# Mutating an antibody Fv against a Bradyrhizobium helix-turn-helix transcriptional regulator

Target regulator: MDVRAIFGTNMRRYRLAAELSQEELAARMGVEQYYISGLEAGRRNPTLETVARVAKALGVKVGQLFEERARVKGPQVGSRRKST

Starting Fv, numbered sequentially along each chain: VH: DVQLQESGPSLVKPSQTLSLTCSVTGDSIRFPYWSWIRKFPGNRLEYMGYVNGGDDTYYNPSLKSRISITRDTSKNQYYLDLNSVTTEDTATYYCANAFMYYWGQGTLVTVSA VL: DIVLTQSPATLSVTPGNSVSLSCRASQSFSNQLHWYQQKSHESPRLLIKFASTRASGIPSRFSGSGSGTDFTLSINSVETEDFGMYFCQQDSTEPYTFGGGTKLEIK

Co-folded model of the target and the binder:
């Protein structure tokens, strides 16, 4: 299990669902865009404090940023469709 | 398309609790965060607070002991409770999504004896 | 608290002319300064996010600039549909605040 890849993938998923660019998320966190890019690519090992700041900026629980997506049909209704 | 609609009483007596509902269609309120804003007579806007996907809240300190913002994701609704109102709480109340791209139409609430 | 002071309070303009609306902050903050338009009997509409980025669907005659404590909304060649209230808003520092607004009206 690559925890940095899981975090980065979920971070990107929630950022796109919130309609934020990497630059806009960076501004909300007070960091540069390249820092967001590095987190999402799994190239950085964030502190627990940074993880909490990402969760707050995206309006999600910390645990949601570490969910592994299982191939199980779920009740994912009412969410806005986002193409990637 | 996302639509937000406020509902609740248009008249509230002083010292009572103002309770409003925001019903959301076209998007899920699971995240990122969902806000309440009010506009006083004279066109002054106040950001009241939000609830987010983790059920964390932010409340404007001017309201902190009186305000509660909650949600029910199964109904796709979120709520405003403002306790101990006075005539100074008379305003048009808006719900809005994160970054306030989408706003409800607003509901005027008058606080009067 | 960051106080956002908008000037002028009222701006009278003939359609076709260009205007600039000012928003000044009581202390410096990041570029999380956003501009909203509100016409009579309508809900506010986001125009500019993060000081200079137009929101989706906003005409190019609207532009934003500034940083630190001084921010400007510019409208090139004002159209009749542009009359109404304009508010700046910051969400960089709690408590989040709005400016007092500028009314843009026909001359």
């Amino acid at each position: 299990m690559d925890v940095r890849a899981i975090f980065g993938t979920n971070m990107r998923r929630y950022r796109l669902a919130a309609e934020l660019s990497q630059e806009e998320l960076a501004a909300r966190m007070g960091v540069e865009q390249y820092y967001i890019s590095g987190l999402e690519a799994g190239r950085r090992n964030p502190t627990l404090e940074t993880v909490a700041r990402v969760a707050k900026a995206l309006g999600v629980k910390v645990g949601q940023l570490f969910e592994e997506r299982a191939r199980v049909k779920g009740p994912q209704v009412g969410s806005r469709r986002k193409s990637t | 398309d996302v639509q937000l609609q406020e509902s609740g009483p248009s008249l509230v007596k002083p010292s009572q609790t103002l309770s409003l509902t925001c019903s959301v269609t076209g998007d899920s309120i699971r995240f990122p965060y969902w806000s309440w804003i009010r506009k006083f007579p004279g066109n002054r806007l106040e950001y009241m607070g939000y609830v987010n996907g983790g059920d964390d809240t932010y409340y404007n300190p001017s309201l902190k002991s009186r305000i509660s913002i909650t949600r029910d994701t199964s109904k796709n609704q979120y709520y405003l409770d403002l306790n101990s109102v006075t005539t100074e709480d008379t305003a048009t109340y808006y719900c809005a999504n994160a970054f306030m791209y989408y706003w409800g139409q607003g509901t005027l609430v008058t606080v009067s004896a | 608290d960051i106080v956002l002071t908008q000037s002028p309070a009222t701006l009278s303009v003939t359609p076709g002319n260009s205007v600039s609306l000012s928003c000044r902050a009581s202390q410096s903050f990041s570029n999380q300064l956003h501009w909203y338009q509100q016409k009579s009997h309508e809900s506010p509409r986001l125009l500019i996010k993060f000081a200079s980025t137009r929101a989706s669907g906003i005409p190019s005659r609207f532009s934003g600039s500034g940083s630190g404590t001084d921010f400007t909304l510019s409208i090139n060649s004002v159209e009749t549909e542009d009359f109404g209230m304009y508010f700046c808003q910051q969400d960089s520092t709690e408590p989040y605040t709005f400016g007092g607004g500028t009314k843009l009206e026909i001359k």

All structures and binding effects here are computed predictions that await experimental testing.

## VH D27L and VL D91W

Problem: VH Asp27 has no stable target contact, while VL Asp91 forms a salt bridge with target Arg28. Could D27L/D91W boost predicted binding?

Solution: No, it likely reduces binding, and the starting design remains the current lead. The mutant cannot be placed reliably, but losing the salt bridge is a plausible cause.

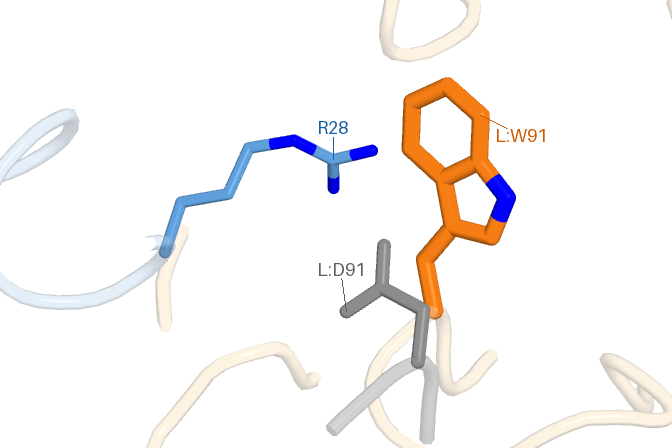
VL D91W near target Arg28, with the old side chain gray, the new one orange and target residues blue. Only one of the repeated predictions is pictured each time, with dashes for its possible hydrogen bonds; the text goes by what most predictions agree on, which may be fewer bonds.

## VH P32G/D56Q

Problem: VH Pro32 rests against target Ala18, and VH Asp56 has no steady partner. What does P32G/D56Q do to predicted binding?

Solution: It strengthens modelled binding and becomes the current lead. The pose shifts: Gly32 forms a backbone-to-backbone hydrogen bond with target Gly59, Gln56 grazes target Lys56, and VH Arg71 nears the like-charged target Lys61. Removing proline frees a backbone NH, which may explain the gain, though neither mutation is tested alone.

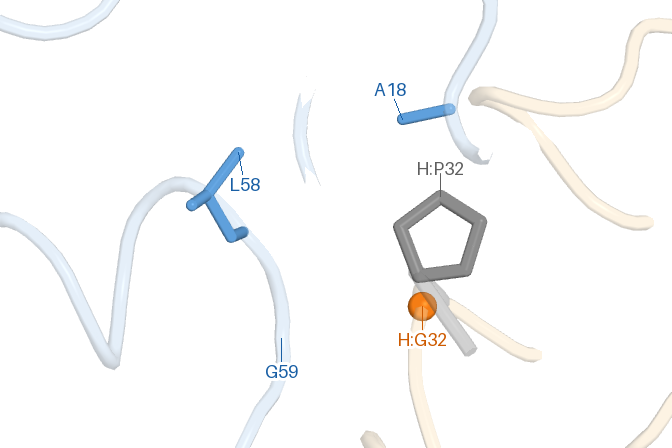
VH P32G with target Ala18, Leu58 and Gly59.

## VH F99V/Y102Q

Problem: VH Phe99 lies against target Arg28, and VH Tyr102 brushes target Glu19. With F99V/Y102Q, is the binder predicted to become less sticky?

Solution: Yes, likely far less sticky. No dependable pose emerges, though valine may be too short to replace the ring against Arg28.

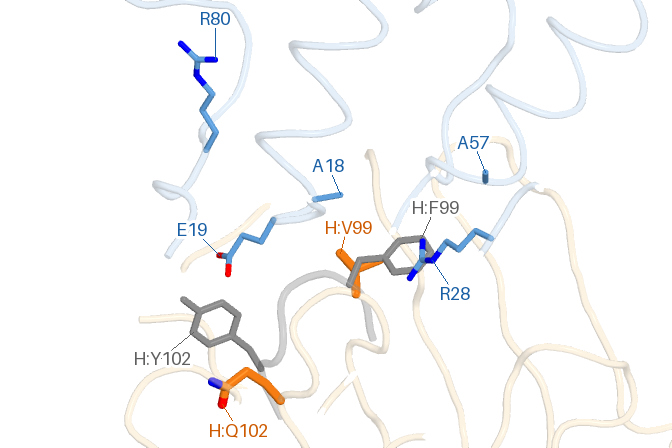
VH F99V/Y102Q with target Ala18, Glu19, Arg28 and Ala57.

## VH G54K and VL D91R

Problem: VH Gly54 skims target Gly59, Val60 and Lys61, while VL Asp91 pairs with target Arg28. Could G54K/D91R raise predicted affinity?

Solution: No, it likely lowers affinity sharply. The binding geometry is uncertain, but new positive charges near Lys61 and Arg28 could both be repelled.

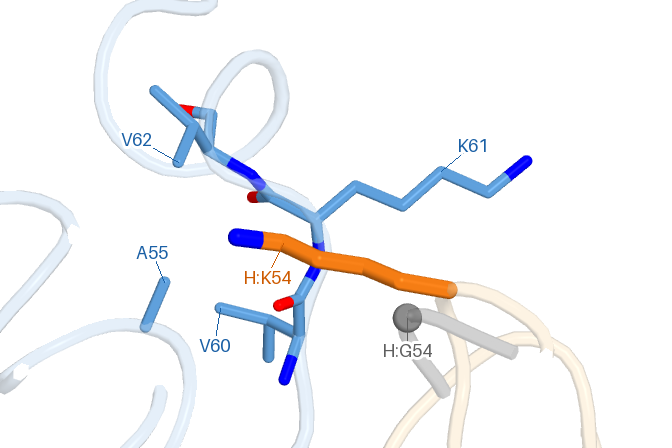
VH G54K overlaid on the current lead's pose, near target Val60, Lys61 and Val62.

## VH G54S and VL Q32E

Problem: VH Gly54 borders the target's Gly59 loop, and VL Gln32 leans on target Arg28. What does G54S/Q32E do to modelled binding?

Solution: It greatly weakens predicted binding, leaving no trustworthy pose. Position 54 may lack room for a side chain, or glutamate may suit position 32 poorly despite the nearby arginine.

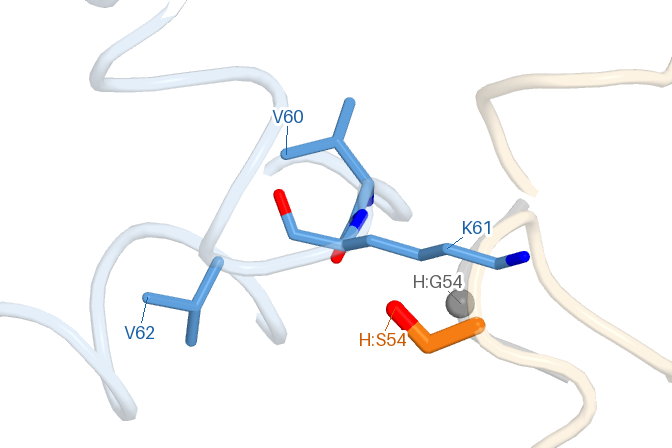
VH G54S overlaid on the current lead's pose, near target Val60, Lys61 and Val62.

## VH G32N/F99D

Problem: VH Gly32 bonds to the backbone of target Gly59, and VH Phe99 contacts target Arg28. Is G32N/F99D expected to make the binder less sticky?

Solution: Yes, much less sticky in the prediction, with no settled placement. Aspartate could attract Arg28, but may be a poor substitute for aromatic packing; Asn32 could also contribute.

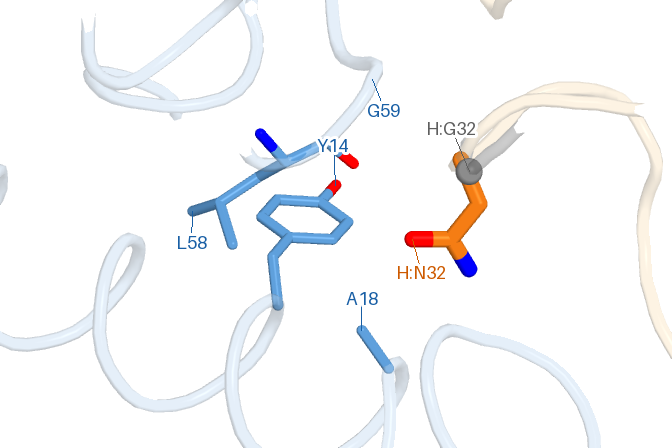
VH G32N overlaid on the current lead's pose, near target Tyr14, Ala18 and Gly59.

## VL F50W

Problem: VL Phe50 sits against target Leu20, Glu24, Ala27 and Arg28. Could F50W boost predicted binding?

Solution: No, it likely cuts binding severely. Trp50 keeps the helix contacts and hydrogen-bonds to Glu24, but loses Leu20, while VL Gln32 comes off Arg28. The larger ring seems to disturb a close fit.

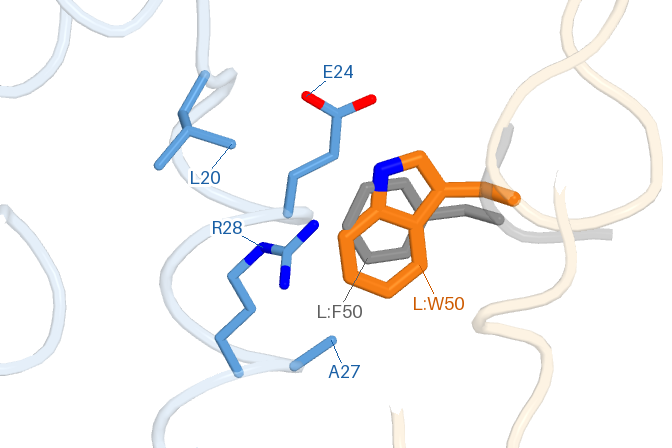
VL F50W with target Leu20, Glu24, Ala27 and Arg28.

## VH F31V and VL Q32L

Problem: VH Phe31 touches target Tyr14 and Ala17, and VL Gln32 touches target Arg28. How does F31V/Q32L affect predicted binding?

Solution: It strengthens computed binding, and both mutations carry forward. Val31 meets target Tyr14 and Val60, while Leu32 covers target Ala27 and Arg28. Leucine plausibly suits the alanine methyl and arginine's hydrocarbon stem, though either mutation could drive the gain.

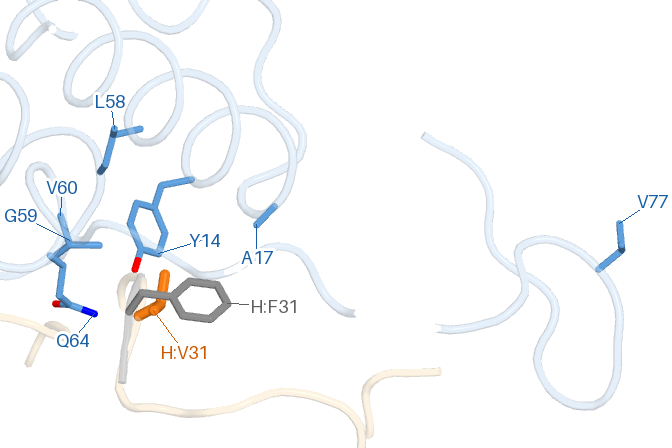
VH F31V with target Tyr14, Ala17 and Val60.

## VH Y50I and VL F50Y

Problem: VH Tyr50 grazes target Lys56, and VL Phe50 spans target Leu20, Glu24, Ala27 and Arg28. With Y50I/F50Y, does the modelled binder become less sticky?

Solution: Yes, it is predicted to be far less sticky. Ile50 finds no lasting contact. The new VL tyrosine hydrogen-bonds to Arg28 but leaves Leu20 and Ala27, and VL Lys49 stops packing against Glu24. The hydroxyl may displace the ring, although the VH mutation could share the blame.

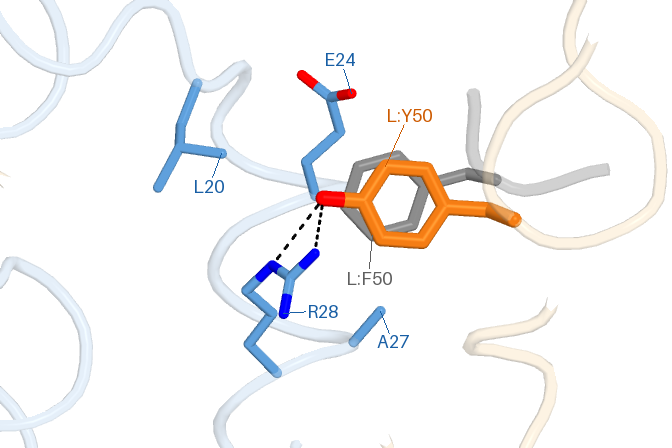
VL F50Y with target Leu20, Glu24, Ala27 and Arg28.

## VH G32R and VL D91L

Problem: VH Gly32 holds the backbone of target Gly59, and VL Asp91 pairs with target Arg28. Could G32R/D91L improve predicted affinity?

Solution: No, affinity likely falls steeply. Arg32 keeps the Gly59 bond, bonds to the target's Ala17 backbone and touches its Ala18, but Leu91 hardly reaches Arg28. VL Tyr96 gains a hydrogen bond to Arg28, while VH Tyr101 and Tyr102 lose contacts with target Glu19. The additions apparently cannot offset these losses and the missing salt bridge.

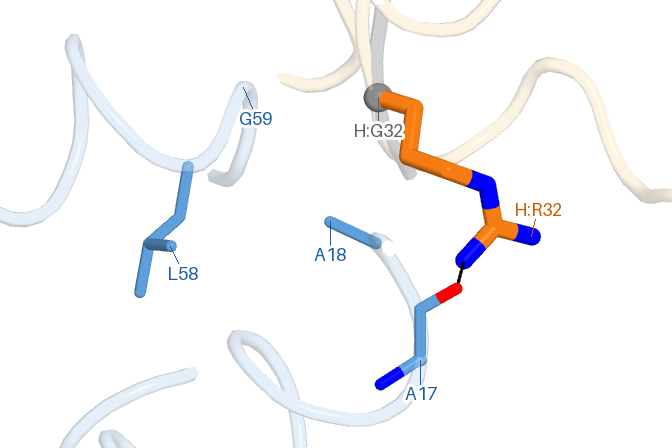
VH G32R with target Ala17, Ala18 and Gly59.

## VH Y50T and VL F50W

Problem: VH Tyr50 lightly touches target Lys56, and VL Phe50 covers target Leu20, Glu24, Ala27 and Arg28. What does Y50T/F50W do to predicted binding?

Solution: It weakens modelled binding drastically, and the pose is unresolved. F50W was damaging alone, making it the likelier cause.

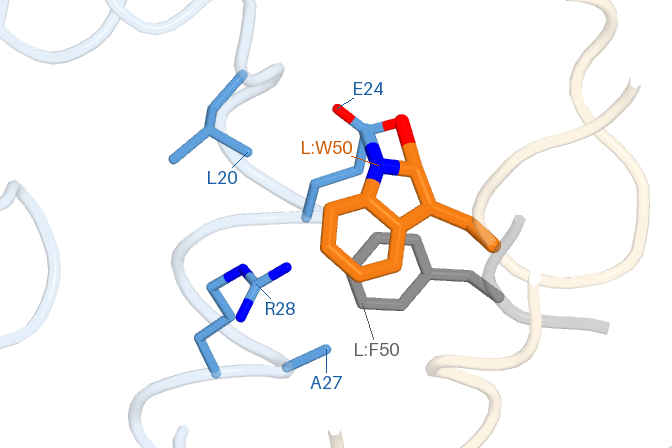
VL F50W with target Leu20, Glu24, Ala27 and Arg28.

## VH Y101K

Problem: VH Tyr101 rests against target Glu19. With Y101K, is the binder predicted to become less sticky?

Solution: No, it likely becomes stickier, and this mutant is now the current lead. Lys101 still lies against Glu19 and adds a salt bridge to it. Lysine's long stem probably preserves the packing while its tip complements the charge.

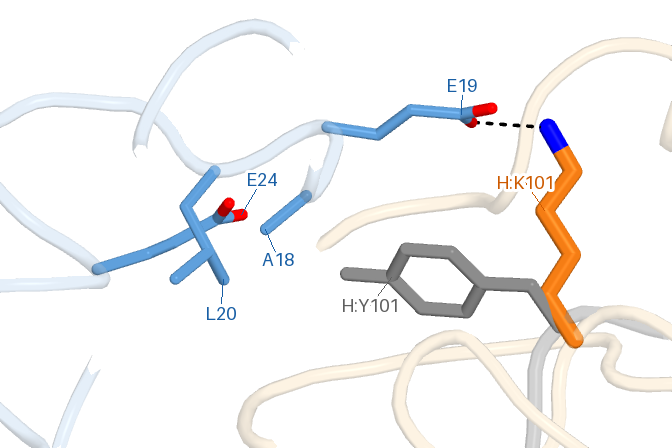
VH Y101K with target Ala18, Glu19, Leu20 and Glu24.

## VH V31K/A98G

Problem: VH Val31 contacts target Tyr14 and Val60, while VH Ala98 makes no consistent target contact. Could V31K/A98G boost predicted binding?

Solution: Yes, it likely boosts binding, and both mutations are kept. Lys31 lies along target Tyr14 and Ala17, and Gly98 still has no steady partner. These contacts do not clearly explain the gain.

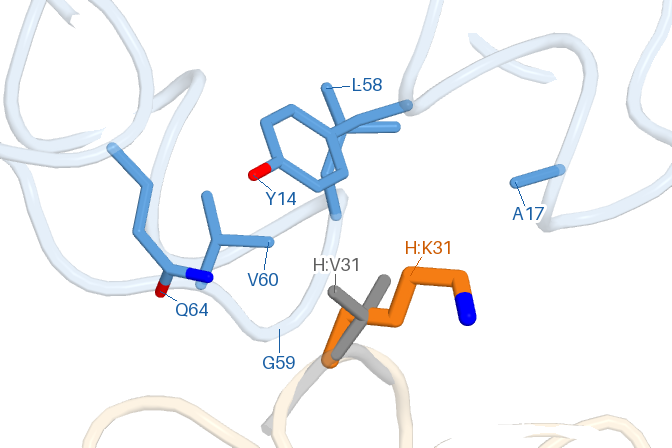
VH V31K with target Tyr14, Ala17 and Val60.

## VL L32E

Problem: VL Leu32 covers target Ala27 and Arg28. What does L32E do to modelled binding?

Solution: It greatly weakens predicted binding. Glu32 only skims both residues and forms no salt bridge. VL Lys49 gains a hydrogen bond to the backbone of target Glu19, while VH Tyr102 loses its packing there. This spot appears to favor nonpolar contact over charge.

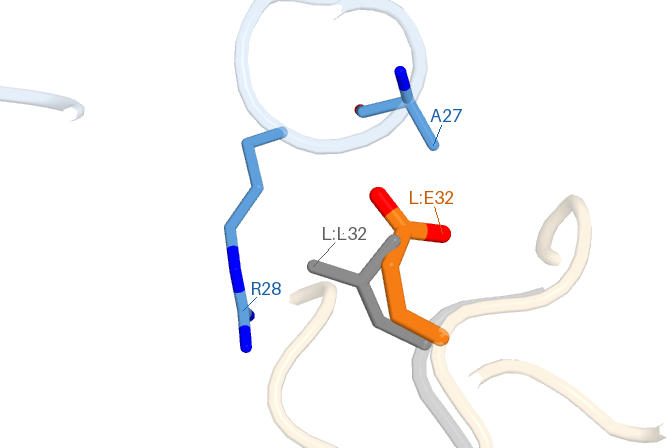
VL L32E with target Ala27 and Arg28.

## VL L32I/H34Y

Problem: VL Leu32 sits on target Ala27 and Arg28, and VL His34 just reaches Arg28. Is L32I/H34Y expected to make the binder less sticky?

Solution: No, it is predicted to be about equally sticky, so the current lead stays. Ile32 keeps leucine's contacts, Tyr34 hydrogen-bonds to Arg28, and VH Phe99 and Met100 gain packing. However, the salt bridge from VH Lys101 to target Glu19 is among the contacts lost, so gains and losses may cancel.

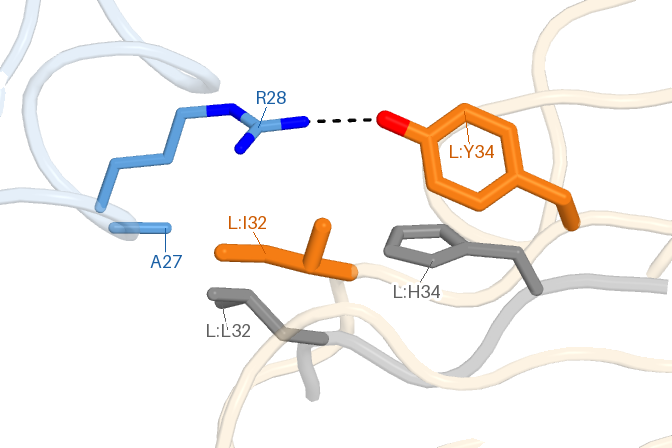
VL L32I/H34Y with target Ala27 and Arg28.

## VH Y33W/F99Y

Problem: VH Tyr33 hydrogen-bonds to the target's Lys56 backbone and lies over its Gly59, while VH Phe99 contacts target Leu20 and Arg28. Could Y33W/F99Y raise predicted affinity?

Solution: No, it likely reduces affinity. Both new rings keep those contacts and bond to the backbone of target Ala57, but VH Arg30 loses its backbone hydrogen bond to target Gln64. The extra bulk may nudge that VH loop out of position.

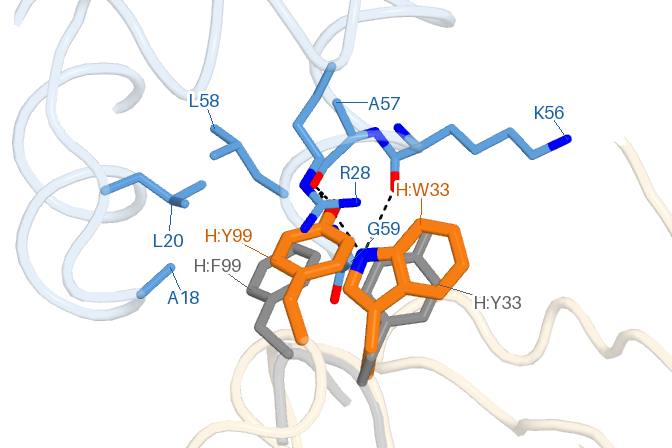
VH Y33W/F99Y with target Leu20, Arg28, Lys56, Ala57 and Gly59.

## VL T53I

Problem: VL Thr53 makes glancing contact with target Glu24. What does T53I do to predicted binding?

Solution: Nothing notable; computed binding holds steady, and the mutation is not kept. Ile53 packs against Glu24, but nonpolar contact with this charged residue probably adds little.

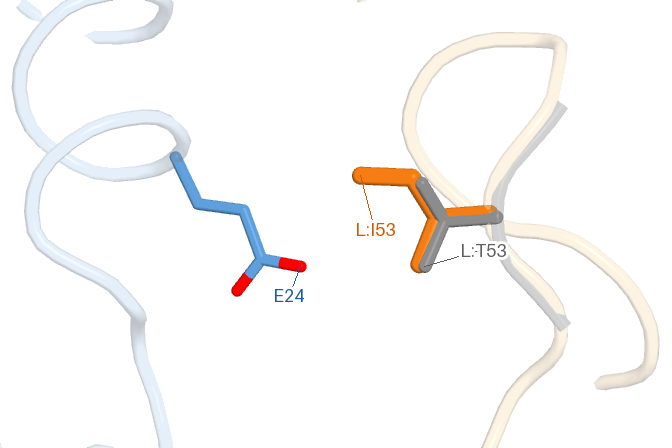
VL T53I with target Glu24.

## The final design and what this target wants

The best design carries VH F31K/P32G/D56Q/A98G/Y101K and VL Q32L. It is predicted to bind far better than the start, with a confidently modelled interface.

Final sequence: VH: DVQLQESGPSLVKPSQTLSLTCSVTGDSIRKGYWSWIRKFPGNRLEYMGYVNGGDQTYYNPSLKSRISITRDTSKNQYYLDLNSVTTEDTATYYCANGFMKYWGQGTLVTVSA VL: DIVLTQSPATLSVTPGNSVSLSCRASQSFSNLLHWYQQKSHESPRLLIKFASTRASGIPSRFSGSGSGTDFTLSINSVETEDFGMYFCQQDSTEPYTFGGGTKLEIK

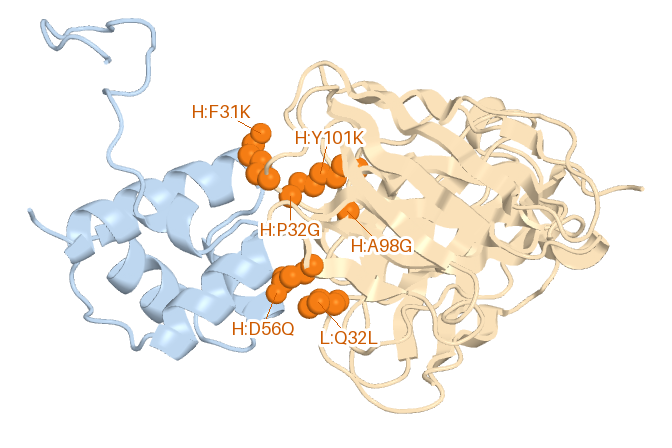
The final complex, with the target pale blue, the binder pale orange and side chains that differ from the start as orange spheres.

The predictions favor surrounding target Arg28 with an acidic partner, VL Asp91, and nonpolar side chains: phenylalanine at VL 50 and VH 99, and leucine or possibly isoleucine at VL 32. They also favor lysines opposite the target's glutamates, VH Lys101 at Glu19 and VL Lys49 at Glu24.

In the models, target Gly59 is held through the backbones of VH Gly32 and Gly53, with VH Tyr33 and Asn52 packed alongside. VH 31 accepts varied side chains that can lie against target Tyr14.

The clearest predicted liabilities are tryptophan at VL 50 and glutamate at VL 32. Paired mutations also argue, less directly, against proline at VH 32 and against replacing VL Asp91, VH Gly54 or VH Phe99. Overall, the predictions favor preserving packing and salt bridges over trading them for extra hydrogen bonds.